# Reshaping a minibinder against a Ferrimonas balearica CPCC protein

The binder covered a mixed surface of the cysteine-rich CPCC domain-containing protein from Ferrimonas balearica. Short strands there offered aromatic, aliphatic and acidic side chains, flanked by a glycine-rich loop and the end of a helix. The binder, 81 residues long, met this surface with its own strands and loops.

Target sequence: MSIDWFIRYCSQASREKPWARYRDRYLCPCCHMPTLTERARYEICLICFWEDDGQDSDDANEVRGGPNHDYSLSEARANFRRHQTMYRPSDHHHFKRERAARIQKMAVYFAFAEAMRRDDERLWAVALAATEAYYRQR

Starting binder sequence: MKVTFFDGYIESDGKKYHVFLRRLEQYGKTRYKYYVSYDGKSLASEYLKDKDLFYKSLSEAFKEFGLSLDLVKDQVEEILK

Modelled complex:
Amino acid sequence: MSIDWFIRYCSQASREKPWARYRDRYLCPCCHMPTLTERARYEICLICFWEDDGQDSDDANEVRGGPNHDYSLSEARANFRRHQTMYRPSDHHHFKRERAARIQKMAVYFAFAEAMRRDDERLWAVALAATEAYYRQR
Amino acid sequence: MKVTFFDGYIESDGKKYHVFLRRLEQYGKTRYKYYVSYDGKSLASEYLKDKDLFYKSLSEAFKEFGLSLDLVKDQVEEILK
């Protein structure tokens, strides 16, 4: 499967369905926080660590085997709800690492959630700064 | 944010492998990732902070599974620019 296929797929999905966003960010399809600057460009969501390959609700059950390995978006979403990581418990190395970061990533999650809830520009700037600080530690 | 990547299939000895290679520049940092799978099974993957470590790790993974890095030479060169 080529880069051209990926570009065509992402362009088609973007044209047919407006992807959800808040301010100048798109919502991550896994954790739904506005962590992505673009869609379908393999950007890492720093909260859930899903790498955006352009999947969303309409193909969430598909396992593509790319940057998200053998995970579907559906499974990643379920894991995030249950464990605050996209990874299954049996993915021992990734799971242990992401669980160790749980407090820090959830602080970023709630900073975005509060900024969105109040629709407050100052809280938005705080959430963006918290994201950068968190990324530096990883 | 700047991403350089390859997401595709390579063939070696009649077998078709899925290979993902990526360089991500985000928040003032550069990060590298690769993923190699065959027949729906993950063979190797790594997330690395350093391009020399990325190249070394990728080379070792390809060698372990009998794959030549020449199959992705141009893509690796683009990632390591």
């Amino acid at each position: 499967m080529s880069i051209d296929w990926f570009i065509r797929y992402c362009s088609q999905a973007s044209r047919e369905k407006p992807w959800a966003r808040y301010r100048d960010r798109y919502l991550c399809p896994c954790c739904h926080m506005p962590t992505l600057t673009e869609r379908a460009r393999y950007e890492i969501c720093l909260i859930c660590f899903w790498e955006d390959d352009g999947q969303d609700s309409d193909d969430a059950n598909e396992v593509r085997g790319g940057p998200n390995h053998d995970y579907s978006l559906s499974e990643a979403r379920a894991n995030f709800r249950r464990h605050q990581t996209m990874y299954r418990p049996s993915d021992h190395h990734h799971f242990k690492r992401e669980r160790a970061a749980r407090i820090q990533k959830m602080a970023v999650y709630f900073a975005f959630a509060e900024a969105m809830r109040r629709d407050d520009e100052r809280l938005w700037a705080v959430a963006l700064a918290a994201t950068e600080a968190y990324y530096r530690q990883r | 944010m700047k991403v350089t990547f390859f997401d595709g299939y390579i063939e070696s000895d009649g077998k078709k492998y899925h290979v993902f290679l990526r360089r991500l520049e985000q928040y003032g940092k550069t990060r590298y990732k690769y993923y190699v799978s065959y027949d729906g099974k993950s063979l190797a993957s790594e997330y690395l902070k350093d391009k020399d470590l990325f190249y070394k790790s990728l080379s070792e993974a390809f060698k372990e599974f009998g794959l030549s890095l020449d199959l992705v030479k141009d893509q690796v060169e683009e990632i390591l620019k």

All structures, and all effects of changing the sequence, were computed rather than measured. Each trial applied one or two swaps to the baseline, the best binder up to that point.

## Trial 1: Phe20Trp/Arg31Tyr

Phe20Trp/Arg31Tyr lowered predicted binding. Binder Phe20, on strand 2, had rested against target Tyr42, Gly66 and Pro67, while binder Arg31 only grazed the target. The variant could not be placed reliably. Tryptophan may have been too bulky, but neither swap was tested alone.

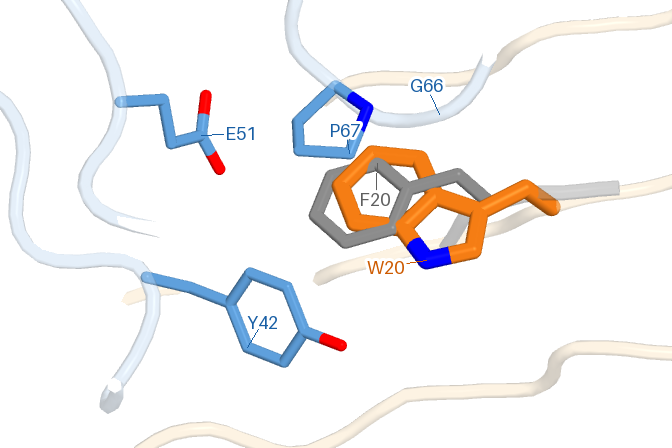
Phe20Trp near target Tyr42, Glu51, Gly66 and Pro67, with the old side chain gray, the new one orange and target residues blue. Throughout, dashed lines are the polar contacts of just the one model drawn; the text goes by what most predictions agree on, which may be fewer bonds.

## Trial 2: Phe5Gln/Phe20Tyr

For the binder carrying Phe5Gln/Phe20Tyr, predicted association was disfavored relative to the baseline. Both phenylalanines had lain against target Tyr42. One swap removed a ring and the other added a hydroxyl, possibly disturbing this aromatic cluster, though no trustworthy pose emerged.

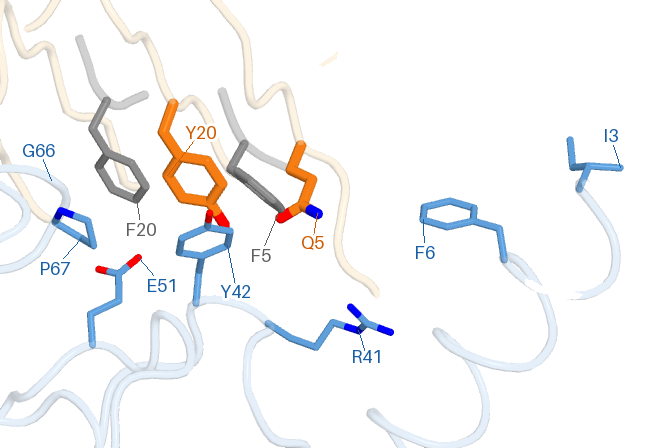
Phe5Gln/Phe20Tyr with target residues including Arg41, Tyr42, Gly66 and Pro67.

## Trial 3: Asp7Asn

The Asp7Asn variant was predicted to bind better and became the baseline. On binder strand 1, aspartate had packed against target Tyr42 and hydrogen-bonded to it; asparagine kept the bond. The contacts did not explain the gain, but a neutral amide may be cheaper to pull out of water than a carboxylate.

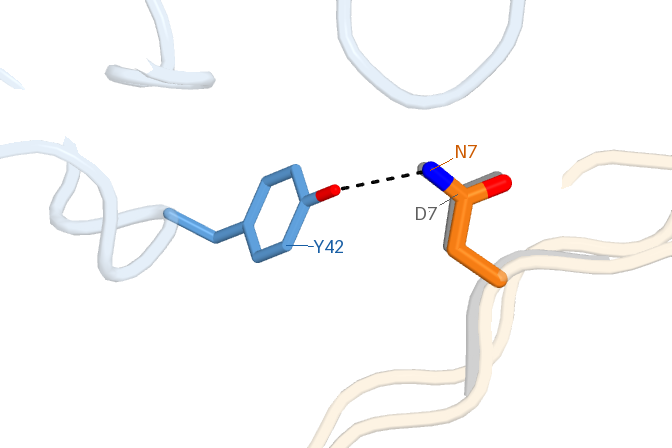
Asp7Asn beside target Tyr42.

## Trial 4: Met1Asn/Lys33Ile

In the modelled complex, Met1Asn/Lys33Ile bound far less favorably than the baseline. Binder Met1 had touched target Glu38 and Glu43. Binder Lys33, on strand 3, had formed a salt bridge with target Glu51 and a hydrogen bond to the Pro67 backbone. Isoleucine can make neither, a plausible cause, although the pose was uncertain and Met1Asn may have contributed.

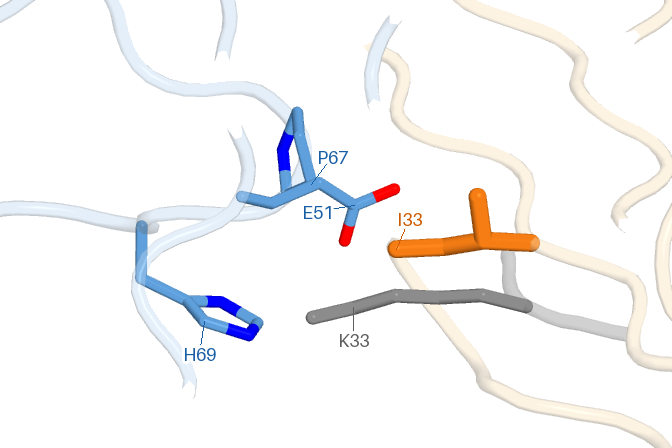
Lys33Ile near target Glu51, Pro67 and His69.

## Trial 5: Val3Tyr/Asn7Tyr

Val3Tyr/Asn7Tyr made the binder less sticky in the prediction. Binder Val3 had leaned on target Arg41, and binder Asn7 had bonded to target Tyr42. Two large rings may have crowded strand 1, but there was no dependable pose to check.

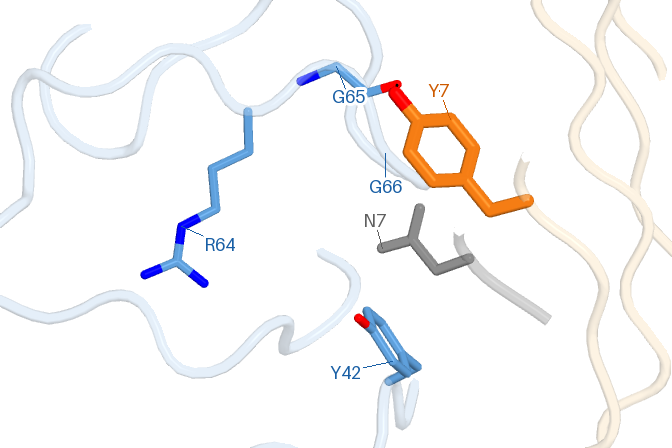
Asn7Tyr near target Tyr42, Arg64, Gly65 and Gly66.

## Trial 6: Phe20His/Ser45Leu

The computed outcome of Phe20His/Ser45Leu was a large loss of binding, with no reliable placement. Binder Ser45, in a loop, had touched target His69. Histidine is smaller and more polar than phenylalanine, so it may have covered target Tyr42, Gly66 and Pro67 poorly, though the leucine could share the blame.

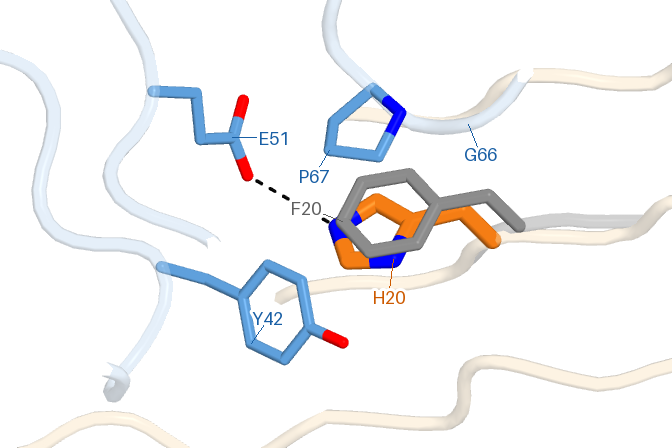
Phe20His near target Tyr42, Glu51, Gly66 and Pro67.

## Trial 7: Tyr34Phe/Glu78Lys

With Tyr34Phe/Glu78Lys, predicted binding stayed put, and the baseline was kept. Neither binder position, on strand 3 and helix 2 respectively, touched the target consistently before or after. That probably explained why even a charge reversal passed unnoticed.

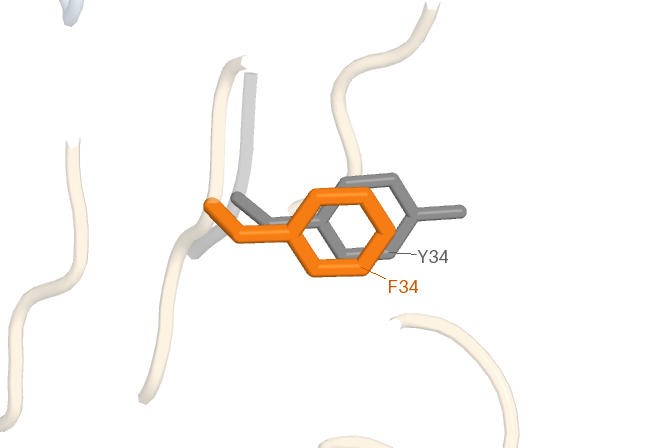
Tyr34Phe, with no target residue close enough to draw.

## Trial 8: Asn7Glu/Lys33Arg

For the binder carrying Asn7Glu/Lys33Arg, computed association was strongly disfavored, and the pose was unresolved. Glutamate brought extra length and a negative charge to the position facing target Tyr42. Arginine kept the positive charge, but its broad tip may not have fitted between target Glu51 and Pro67. Either swap could have been responsible.

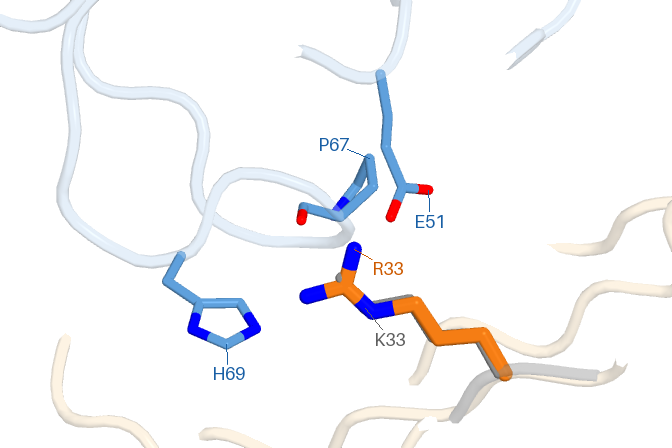
Lys33Arg, with the variant laid onto the earlier design's pose, near target Glu51, Pro67 and His69.

## Trial 9: Phe5Tyr/Lys29Val

The Phe5Tyr/Lys29Val variant was predicted to bind far better and became the baseline. Binder Tyr5 kept a ring against target Tyr42. On strand 3, binder Lys29 had contacted target Tyr135, whereas valine touched both Tyr135 and Arg136.

Nearby, binder Arg31 traded a hydrogen bond to the target's Arg138 backbone for bonds to the Tyr135 and Arg136 backbones. The backbone of binder Tyr27 also bonded to target Arg136. Removing a positive charge beside that arginine may have helped this region settle, but the two swaps could not be credited separately.

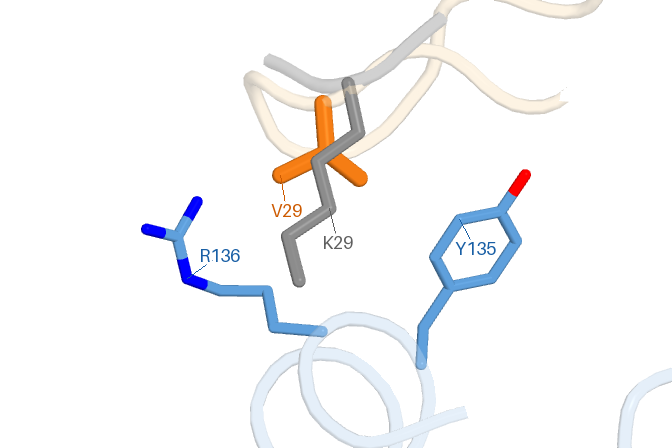
Lys29Val beside target Tyr135 and Arg136.

## Trial 10: Asn7Ser

In the modelled complex, Asn7Ser bound much less favorably than the baseline. The hydrogen bond to target Tyr42 disappeared, and serine found no other lasting contact. It was probably too short. Since this swap came alone, it suggested that position 7 needed reach as well as polarity.

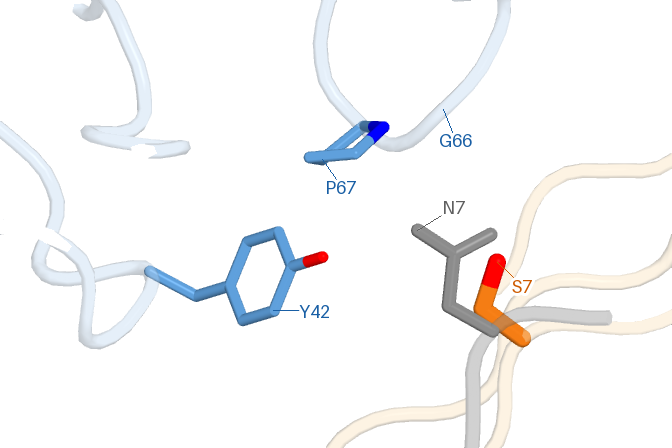
Asn7Ser near target Tyr42, Gly66 and Pro67.

## Trial 11: Leu24Trp

Leu24Trp left the binder far less sticky in the prediction. Binder Leu24, on strand 2, had nestled against target Ile44. Tryptophan retained that contact and added a hydrogen bond to target Tyr135, but binder Phe20 lost touch with target Gly66, and binder Met1 with target Glu38. The large ring may have nudged the sheet out of place.

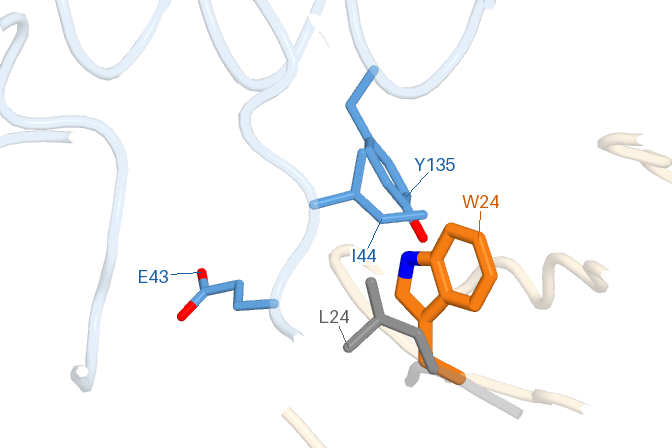
Leu24Trp near target Glu43, Ile44 and Tyr135.

## Trial 12: Leu24Thr

The computed outcome of Leu24Thr was a large loss of binding. Threonine also hydrogen-bonded to target Tyr135, but gave up the packing against target Ile44. With both a larger and a smaller replacement faring badly, leucine's hydrophobic fit seemed to matter more than an extra hydrogen bond.

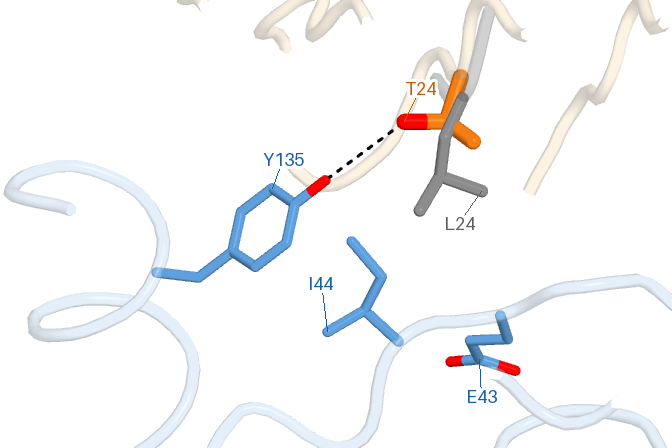
Leu24Thr near target Glu43, Ile44 and Tyr135.

## Trial 13: His18Gln/Ala44Val

With His18Gln/Ala44Val, predicted binding went up, and both swaps joined the baseline. Binder His18 had lain against target Gly65; the more flexible glutamine instead hydrogen-bonded to the target's Arg64 backbone. On strand 4, binder Ala44 had made no stable contact, whereas valine reached target His69. Binder Tyr47 also gained a hydrogen bond to target Glu51. A better hold on the glycine-rich loop may explain the gain, through either swap or both.

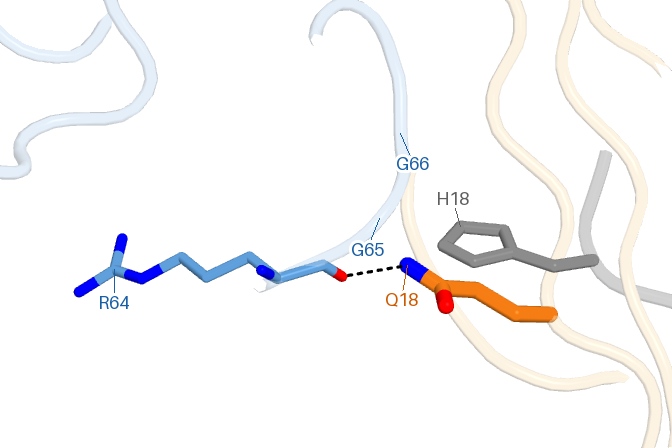
His18Gln near target Arg64, Gly65 and Gly66.

## Trial 14: Asn7Phe/Phe20Arg

For the binder carrying Asn7Phe/Phe20Arg, predicted association was far weaker than for the baseline. Both positions lost target Tyr42. Binder Phe7 only brushed target Trp5 and Phe6, and binder Arg20 scarcely reached target Gly66 and Pro67. The whole binder shifted, consistent with the Tyr42 contacts having anchored it.

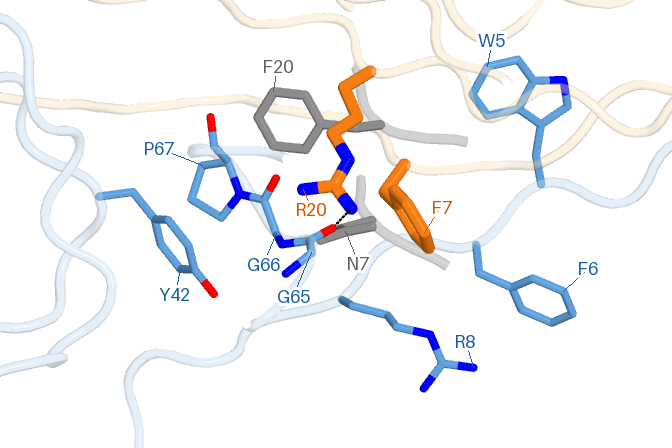
Asn7Phe/Phe20Arg with target residues including Trp5, Phe6, Tyr42, Gly66 and Pro67.

## Trial 15: Arg22Lys/Glu46Lys

The Arg22Lys/Glu46Lys variant was predicted to bind much worse. At binder position 22, on strand 2, lysine kept arginine's salt bridge to target Glu51 and its hydrogen bond to the Tyr42 backbone, but no longer packed against target Ile44. In a binder loop, Glu46Lys broke the salt bridge with target Arg97. Lost packing, the reversed charge or both could have caused the drop.

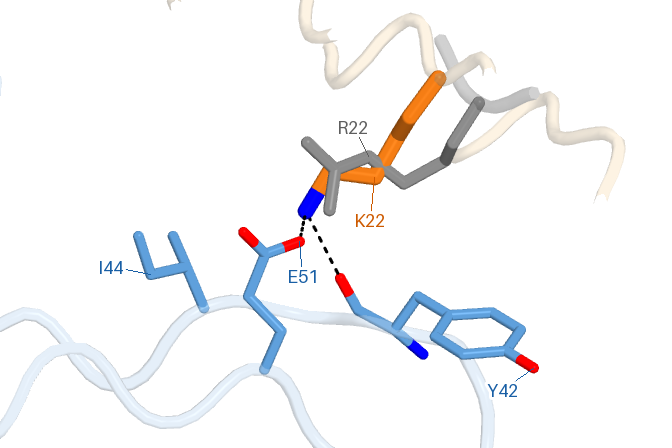
Arg22Lys near target Tyr42, Ile44 and Glu51.

## Trial 16: Phe20Tyr/Arg22Val

In the modelled complex, Phe20Tyr/Arg22Val bound less favorably than the baseline. Binder Tyr20 preserved phenylalanine's contacts and added a hydrogen bond to target Glu51. Binder Val22, however, hardly reached Glu51 and lost the links to target Tyr42 and Ile44. A neutral hydroxyl apparently could not make up for the arginine, though tyrosine was never tested alone here.

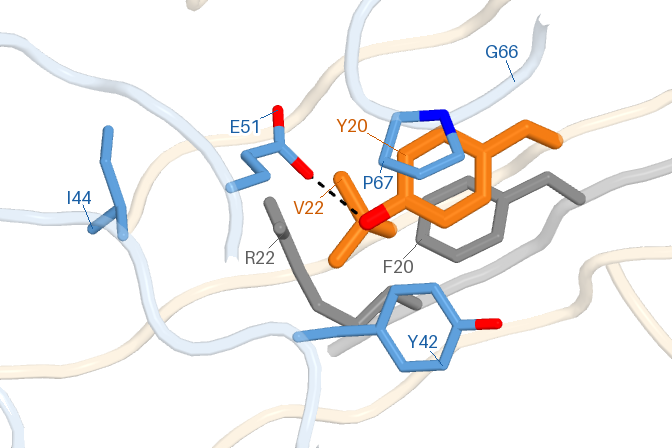
Phe20Tyr/Arg22Val near target Tyr42, Ile44, Glu51, Gly66 and Pro67.

## Trial 17: Val44Ala/Tyr47His

Val44Ala/Tyr47His made the binder far less sticky in the prediction. Returning to alanine removed that position's contact with target His69. Binder Tyr47 had covered target Ile44, Phe49 and Glu51 and hydrogen-bonded to Glu51, whereas histidine merely skimmed Ile44 and Glu51. The salt bridge from binder Glu46 to target Arg97 vanished too. Both smaller side chains probably left gaps.

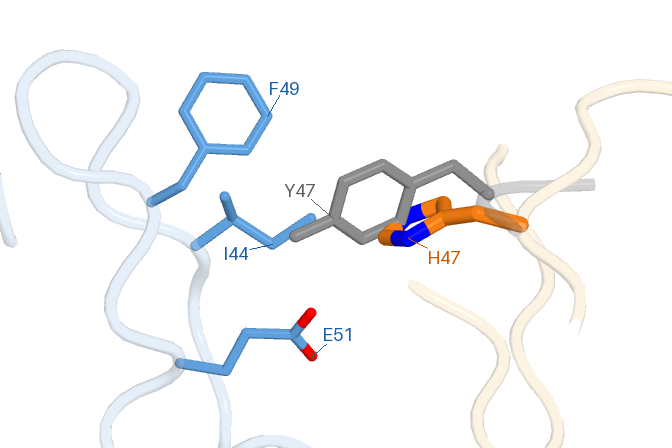
Tyr47His near target Ile44, Phe49 and Glu51.

## Trial 18: Tyr27Leu/Val29Phe

The computed outcome of Tyr27Leu/Val29Phe was no real change in binding, so the baseline stood. Binder Leu27 lost tyrosine's hydrogen bond to target Arg25 but still packed against target Leu46, Glu132 and Tyr135. Binder Phe29 touched target Tyr135 as well as Arg136, which valine had already reached. This edge seemed to accept different hydrophobic shapes, unless a gain and a loss cancelled.

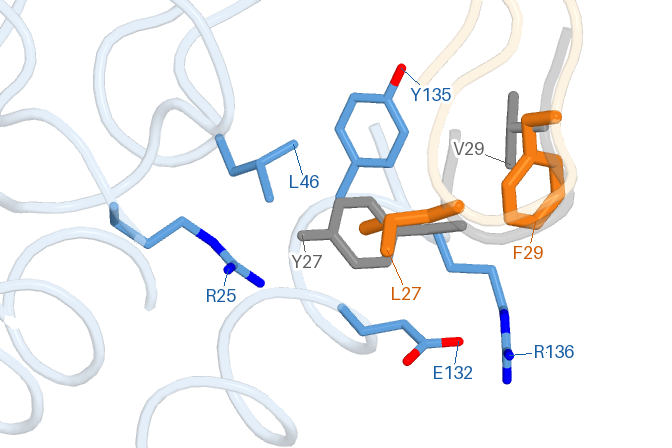
Tyr27Leu/Val29Phe near target Arg25, Leu46, Glu132, Tyr135 and Arg136.

## The resulting design

The best binder came from trial 13 and carried Phe5Tyr/Asp7Asn/His18Gln/Lys29Val/Ala44Val. It was predicted to bind far better than the starting design, with a confidently modelled interface.

Final binder sequence: MKVTYFNGYIESDGKKYQVFLRRLEQYGVTRYKYYVSYDGKSLVSEYLKDKDLFYKSLSEAFKEFGLSLDLVKDQVEEILK

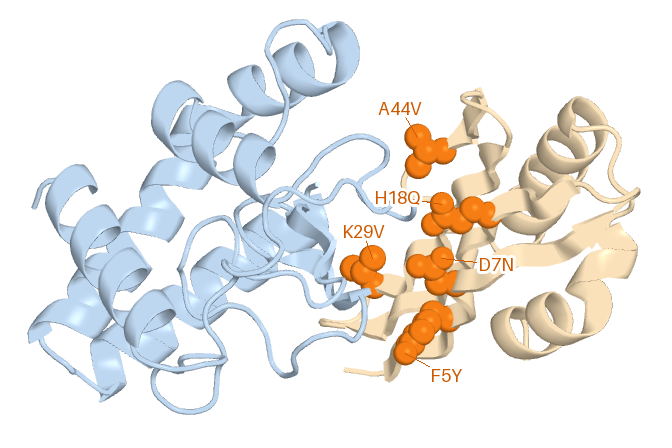
The final complex, with the target pale blue, the binder pale orange and side chains that differ from the start as orange spheres.

## What this target wants from a binder

The predictions favored an interface centered on target Tyr42, Ile44 and Glu51. Tyr42 was best served by tyrosine at binder position 5, asparagine at 7 and phenylalanine at 20. Ile44 suited binder Leu24 and Tyr47, while Glu51 paired with binder Arg22 and Lys33.

Around that core, the favored designs placed binder Gln18 at the target's Arg64 backbone, Val44 against target His69 and Glu46 opposite target Arg97. Binder positions 27 and 29 accepted hydrophobic side chains near target Tyr135 and Arg136. Many of these preferences came from paired swaps and remained tentative.

The predictions argued against shortening binder Asn7, trading the fit of Leu24 for a hydrogen bond, or disturbing Phe20 and the salt bridges. Even variants that kept a positive charge at binder position 22 or 33 lost predicted binding, although each carried a second swap.